# Editing a minibinder against a bacterial phosphotyrosine protein phosphatase I domain-containing protein

Target sequence: MKILFLCTGNSCRSILAEATFNALFPETIRAMSAGSHPAGYVHPKTIALLKKKSIPVDGLYSKSWEELREVPDVVITVCDDASGEACPLYLEKALRSHWGVFDPAKVVGDERFVEAEFERAYRILRFRIEALLSFFHSGQMGSPVLLKKELDRIGTLMP

Starting minibinder: GEYYERSMRAIERLFEKAVRVHESGRGTPRERKRAIRRLREKQRKKLQKLADYVYANRDRFSEEELEEMFAEMPRRNEERRQVYKRIMEES

Structure prediction before any mutation:
């Protein structure tokens, strides 16, 4: 099973989600990430945060969803619906869900405040990924109906 | 600074080389696409290194300079991406 995390720039939120997912899930399920208008780089604070959490960063890069080598089975958008940036609505055949998270890269403030906002975005995404991991261990991931319901429920969770 | 400008120019030179590979018509279409992909990978690595440098040295820049650089890098990347999309479709 392949899960795609989508974010406009593919430089922060979707990279955090991809890396965290792959650190927690077995190799039978892999995440990837992409953007509609990729920044072309992973935000340096994203990399710093993942290293701080001891999550592997090798192979992470900003890319367009058009550059994906594999077709995803599941698409999870992480763009903030209130920001005014358009997210790709749907890849044609994938099961989709929305896990909207605020954009920590757009937060204005001193370095400590911005770091705290990156940390908060990470905690939201990790909390949701851990909830999905619990559902995976329940053995129900093979049902598209149950998976869709659980993905949508998880997308509303806050730590 | 000078490093930012040199790096942006180096990235642009790699992009221009990729366009020339396409326009040359030399080799097979598969060979040209492979060469273009390798140049794109070099560009990606240089852009990442530049973003890392700007952030690591952020105390040396004004807030306005940082905003301009972090706006310019993604904007230029998107412009190049649109050209690459066209080139790869034409092959």
């Amino acid at each position: 099973m392949k899960i795609l995390f989508l974010c406009t720039g593919n430089s922060c939120r979707s990279i955090l989600a991809e890396a965290t997912f792959n650190a927690l899930f077995p190799e039978t399920i892999r995440a990837m990430s992409a953007g509609s208008h990729p920044a072309g780089y992973v935000h340096p604070k994203t990399i710093a945060l993942l290293k701080k959490k001891s999550i592997p960063v090798d192979g992470l890069y900003s890319k367009s969803w058009e550059e994906l080598r594999e077709v995803p089975d599941v698409v999870i958008t992480v763009c903030d619906d209130a920001s005014g940036e358009a997210c790709p609505l749907y890849l044609e055949k994938a099961l989709r869900s929305h896990w909207g998270v605020f954009d920590p890269a757009k937060v204005v403030g001193d370095e400590r405040f911005v770091e705290a906002e990156f940390e908060r975005a990470y905690r939201i995404l990790r909390f949701r990924i851990e909830a999905l991991l619990s559902f995976f261990h329940s053995g129900q991931m093979g049902s598209p109906v149950l998976l869709k319901k659980e993905l949508d429920r998880i997308g509303t969770l806050m730590p | 600074g000078e490093y930012y400008e040199r790096s942006m120019r180096a990235i642009e030179r790699l992009f221009e080389k990729a366009v020339r590979v396409h326009e040359s018509g030399r080799g097979t279409p598969r060979e040209r696409k492979r060469a273009i992909r390798r140049l794109r990978e070099k560009q990606r690595k240089k852009l990442q290194k530049l973003a890392d440098y700007v952030y690591a040295n952020r105390d040396r820049f004004s807030e306005e300079e940082l905003e301009e650089m972090f706006a310019e890098m993604p904007r230029r990347n998107e412009e190049r991406r649109q050209v690459y999309k066209r080139i790869m479709e034409e092959s």

All structures and effects on binding described here are computed predictions rather than measurements.

## Binder helices 2 and 3 along the target surface

Round 1 introduces Y55K, M73I and N77R, and the predicted effect is a large loss of binding. No reliable pose emerges, so the new contacts are unknown. In the starting design, Y55 on helix 2 rests against target P44 and K45. On helix 3, M73 touches target Y41, while N77 lies over target A39 and G40 and hydrogen-bonds to the P38 backbone. Arginine may be too long for that spot, but these edits cannot be judged separately.

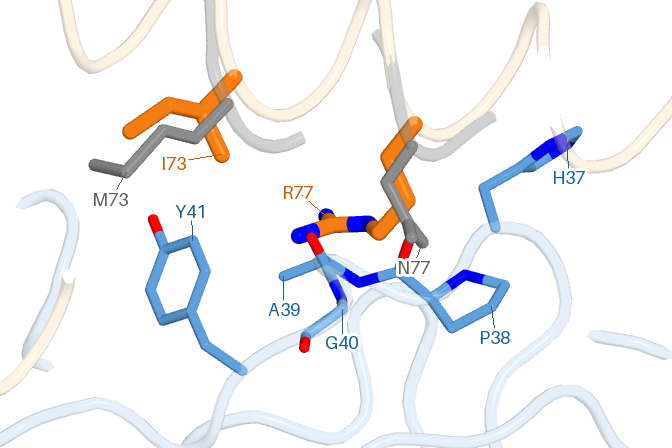
N77R and M73I laid onto the earlier pose near target H37 to Y41, with old side chains gray, new ones orange and target residues blue. Dashes in these pictures mark polar contacts in a single prediction; a bond that most other predictions lack is treated as absent in the text.

After Q48R, R58K and F70W in round 2, the binder is expected to hold the target far less tightly. Again the pose is uncertain. The original Q48 lies against target Y41 and V42 and hydrogen-bonds to the V42 backbone, R58 pairs with target E111, and F70 touches Y41. Larger side chains at 48 and 70 could crowd that tyrosine.

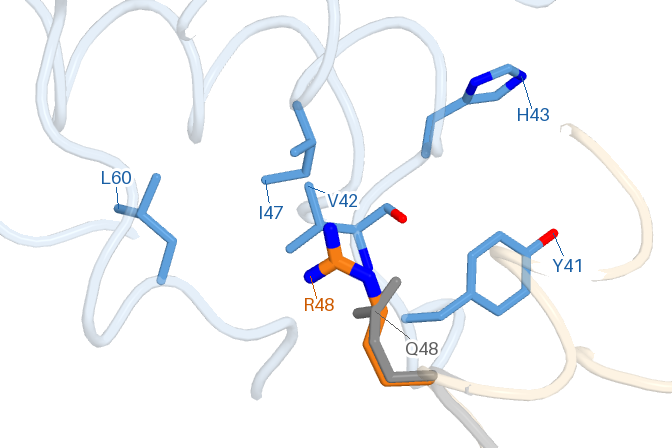
Q48R laid onto the earlier pose near target Y41, V42 and H43.

Built into the starting design in round 3, R40K, R44N and N77W greatly loosen predicted binding. K40 keeps the salt bridge to target E67, but the shorter N44 loses the contact with target Y61. W77 covers target P38 and G40 without asparagine's backbone hydrogen bond. Binder Y55, R81 and K85 also lose contacts, suggesting that the disturbance spreads.

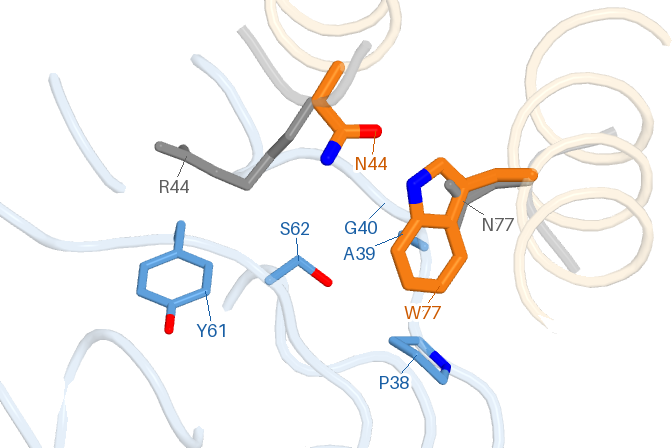
N77W and R44N with target P38, A39, G40 and Y61.

Round 4 brings L47R, M73L and R81M, and modelled binding deteriorates. R47 gains a hydrogen bond to the target G40 backbone but gives up leucine's contact with Y41, which L73 still touches. M81 reaches target E67, whereas arginine lay against P38 and formed a salt bridge with E66. Losing that charge pair plausibly contributes.

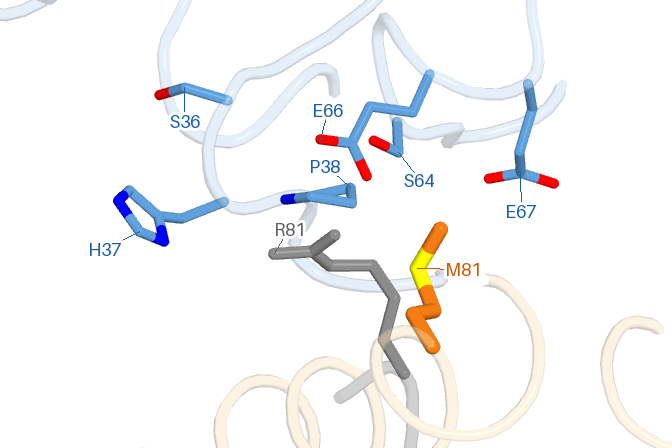
R81M with target P38, S64, E66 and E67.

## The end of helix 2, facing target K45 and E111

Round 5 tests Y55F alone, which does essentially nothing to predicted binding. The ring still sits against target P44 and K45, and only the hydrogen bond to K45 disappears. The hydroxyl therefore seems dispensable. The starting sequence remains the best design so far, keeping Y55.

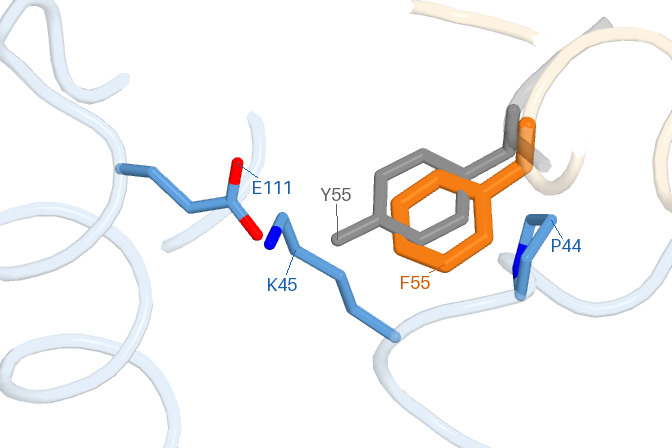
Y55F with target P44 and K45.

Following R40K, Y55K and R58E in round 6, the binder is predicted to bind much more weakly. This time K40 has no stable partner. K55 still touches target P44 and K45, but replaces a ring with a positive charge beside a lysine. E58 turns the salt bridge with target E111 into a meeting of like charges, a likely penalty.

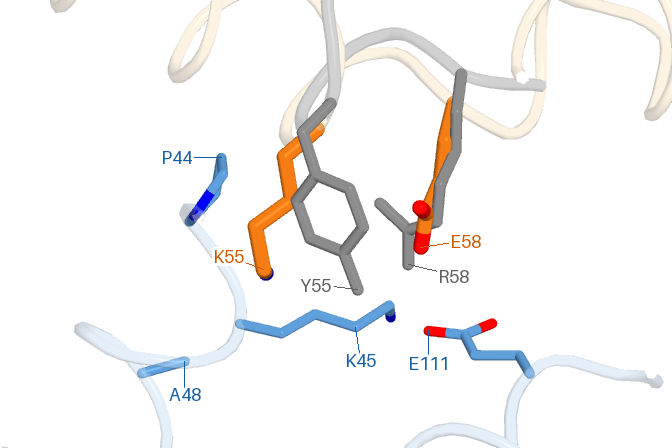
Y55K and R58E with target P44, K45 and E111.

In round 7, R44K, R58Y and R81Y sharply weaken computed binding. K44 loses target Y61. Y58 touches target E111 and hydrogen-bonds to the G109 backbone, while Y81 hydrogen-bonds to target E66 and lies against S64 and E67. Neither tyrosine can form arginine's salt bridge, and binder D59 now sits near the like-charged E111. Neutral contacts appear to be poor substitutes beside these glutamates.

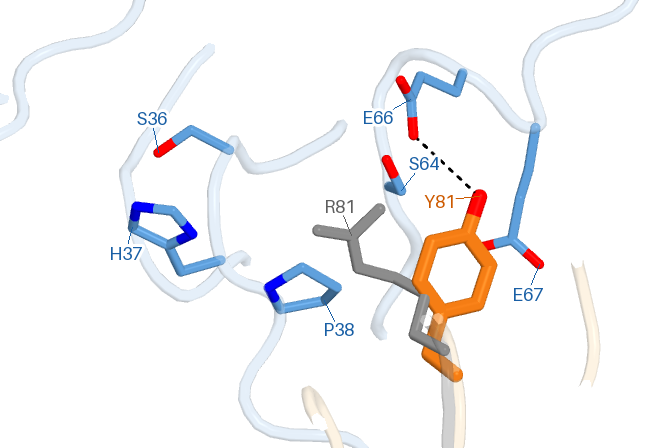
R81Y with target S64, E66 and E67.

## Around the target's P38–P44 stretch

With A51S in round 8, predicted binding declines. Serine touches target Y41 as alanine did, but binder Q48 loses its packing against target V42. Since this edit stands alone, I infer that even a small polar addition suits this spot less well than a methyl group.

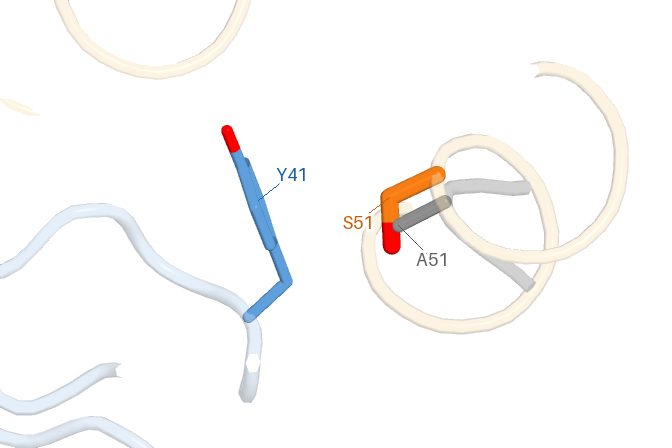
A51S with target Y41.

Round 9 makes the edit D52L, which improves predicted binding. The aspartate on helix 2 only grazed target P44, whereas leucine settles against it. Proline presents a nonpolar ring, so a hydrocarbon neighbour probably suits it better than a carboxylate that prefers water. This becomes the best design so far, and L52 is carried forward.

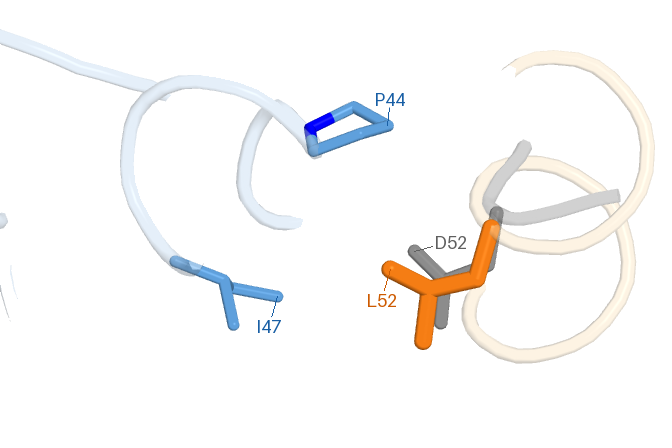
D52L with target P44 and I47.

After R40K, Q48I and A51F in round 10, the binder is expected to bind far less tightly than the L52 design. There is no dependable pose to inspect. Isoleucine cannot make Q48's side-chain hydrogen bond to the target V42 backbone, and phenylalanine may not fit where alanine meets target Y41. Any contribution from shortening R40 is also unresolved.

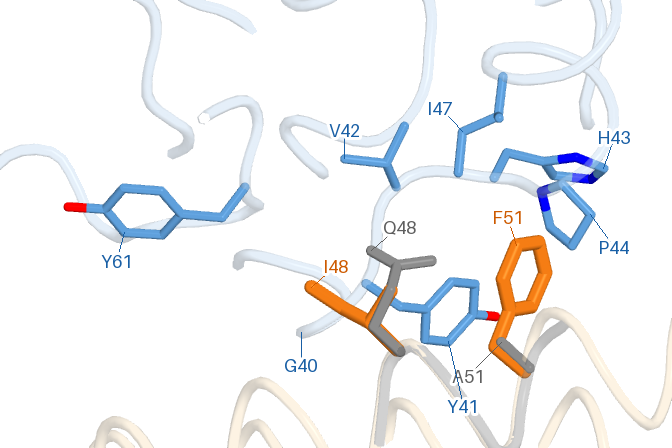
Q48I and A51F laid onto the earlier pose near target Y41, V42 and P44.

Introduced into the best design so far in round 11, N77L greatly loosens modelled binding. Leucine touches target G40 but loses A39 and the hydrogen bond to the P38 backbone. Binder L47 and P74 lose target Y41, and R81 trades P38 for S64. Leucine is close to asparagine in size, so the amide itself probably helps seat this loop, consistent with the earlier arginine and tryptophan variants.

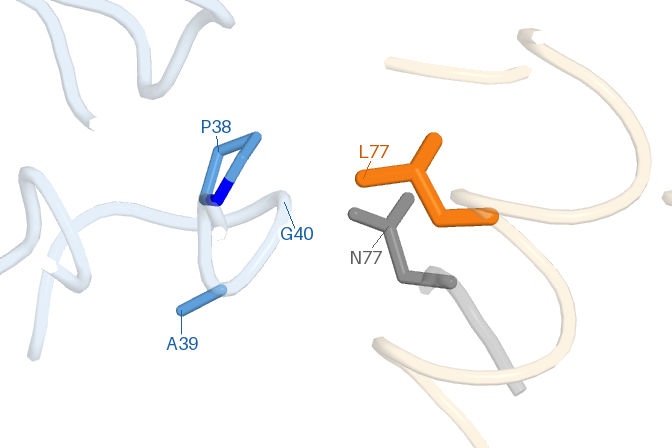
N77L with target P38, A39 and G40.

Round 12 combines L52Y, R58M and E78Q, and predicted binding falls steeply. Y52 still meets target P44, and position 78 only brushes target H37 and P38 either way. M58 loses the salt bridge to target E111. Binder Y55 also loses its packing against target K45, while F70 and P74 slip off Y41. The missing charge is a suspect, though the bulkier Y52 could contribute.

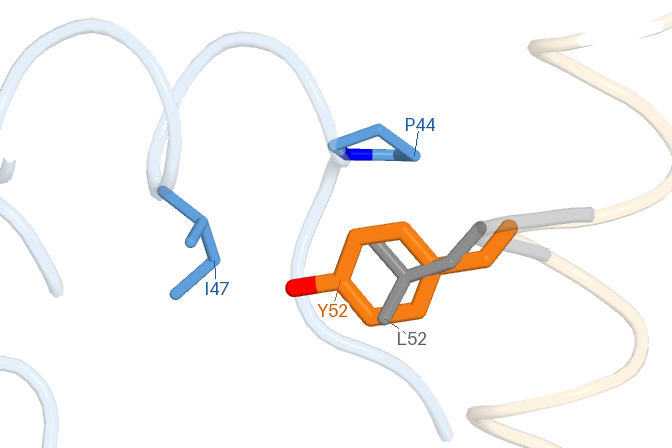
L52Y with target P44 and I47.

## Helix 1, helix 3 and the flanks of the interface

In round 13, E2L, E12S and E63K improve predicted binding. None of these positions, 2 and 12 on helix 1 or 63 on helix 3, makes steady target contact before or after. Binder R81 gains a contact with target S64, but the contacts do not really explain the result. A more positive binder might suit the site's glutamates. All three edits join L52 in the best design so far.

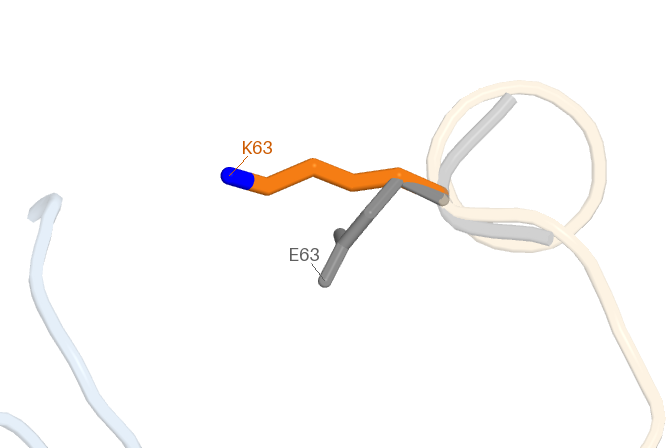
E63K, with no target residue close enough to be drawn.

Following R40I, R81A and K85F in round 14, the binder is expected to hold the target much more weakly. I40 loses target E67. A81 gives up arginine's salt bridge to target E66, its hydrogen bond to the S36 backbone and its contacts with P38 and S64. F85 touches E66 but cannot pair with its charge. This acidic patch is stripped of positive partners, the likeliest cause.

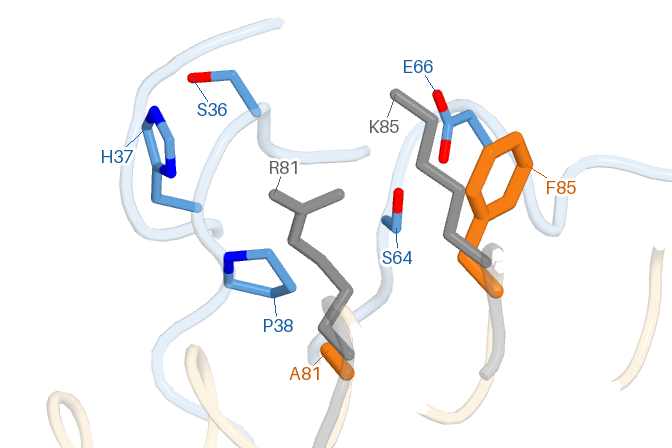
R81A and K85F with target S36, P38, S64 and E66.

Round 15 applies R58H, F70H and E78Q, which greatly reduce computed binding. H58 only skims target E111, where arginine made a salt bridge, and the more polar H70 hardly meets target Y41. E78 hydrogen-bonds to target H37 in the best design so far, and Q78 loses that bond. Each loss could matter.

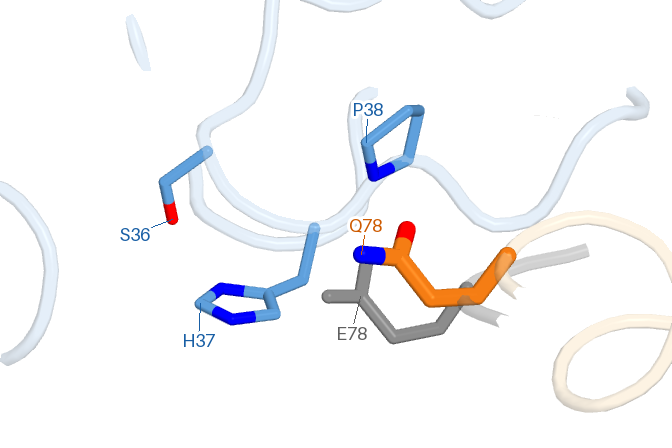
E78Q with target S36, H37 and P38.

## What this target wants from a binder

The best design overall comes from round 13 and carries E2L, E12S, D52L and E63K. It is predicted to bind better than the start, with a confidently modelled interface.

Final sequence: GLYYERSMRAISRLFEKAVRVHESGRGTPRERKRAIRRLREKQRKKLQKLALYVYANRDRFSKEELEEMFAEMPRRNEERRQVYKRIMEES

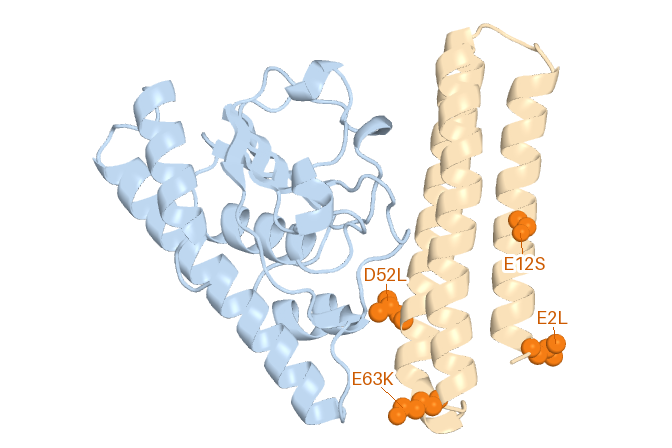
The final complex, with the target pale blue, the binder pale orange and side chains that differ from the start as orange spheres.

The predictions favor a largely nonpolar surround for target Y41, supplied by binder L47, A51, F70, M73 and P74, with alanine preferred to serine at 51. Against target P44, they favor leucine over aspartate at 52 and accept tyrosine or phenylalanine at 55.

The target backbone calls for amides: binder N77 to P38 and Q48 to V42. The evidence is firmer for N77, since Q48 changes only alongside other edits.

At the flanks, the predictions favor long, positive binder side chains: R40 for target E67, R58 for E111, and R81 and K85 for E66. Binder R44 against target Y61 and E78 beside H37 also look worth keeping. All of these preferences rest on combined edits, as does the predicted gain from replacing distant glutamates.

They argue against a hydrophobic residue at 77 and, more tentatively, against extra bulk around target Y41 or neutral and acidic replacements opposite the target's glutamates.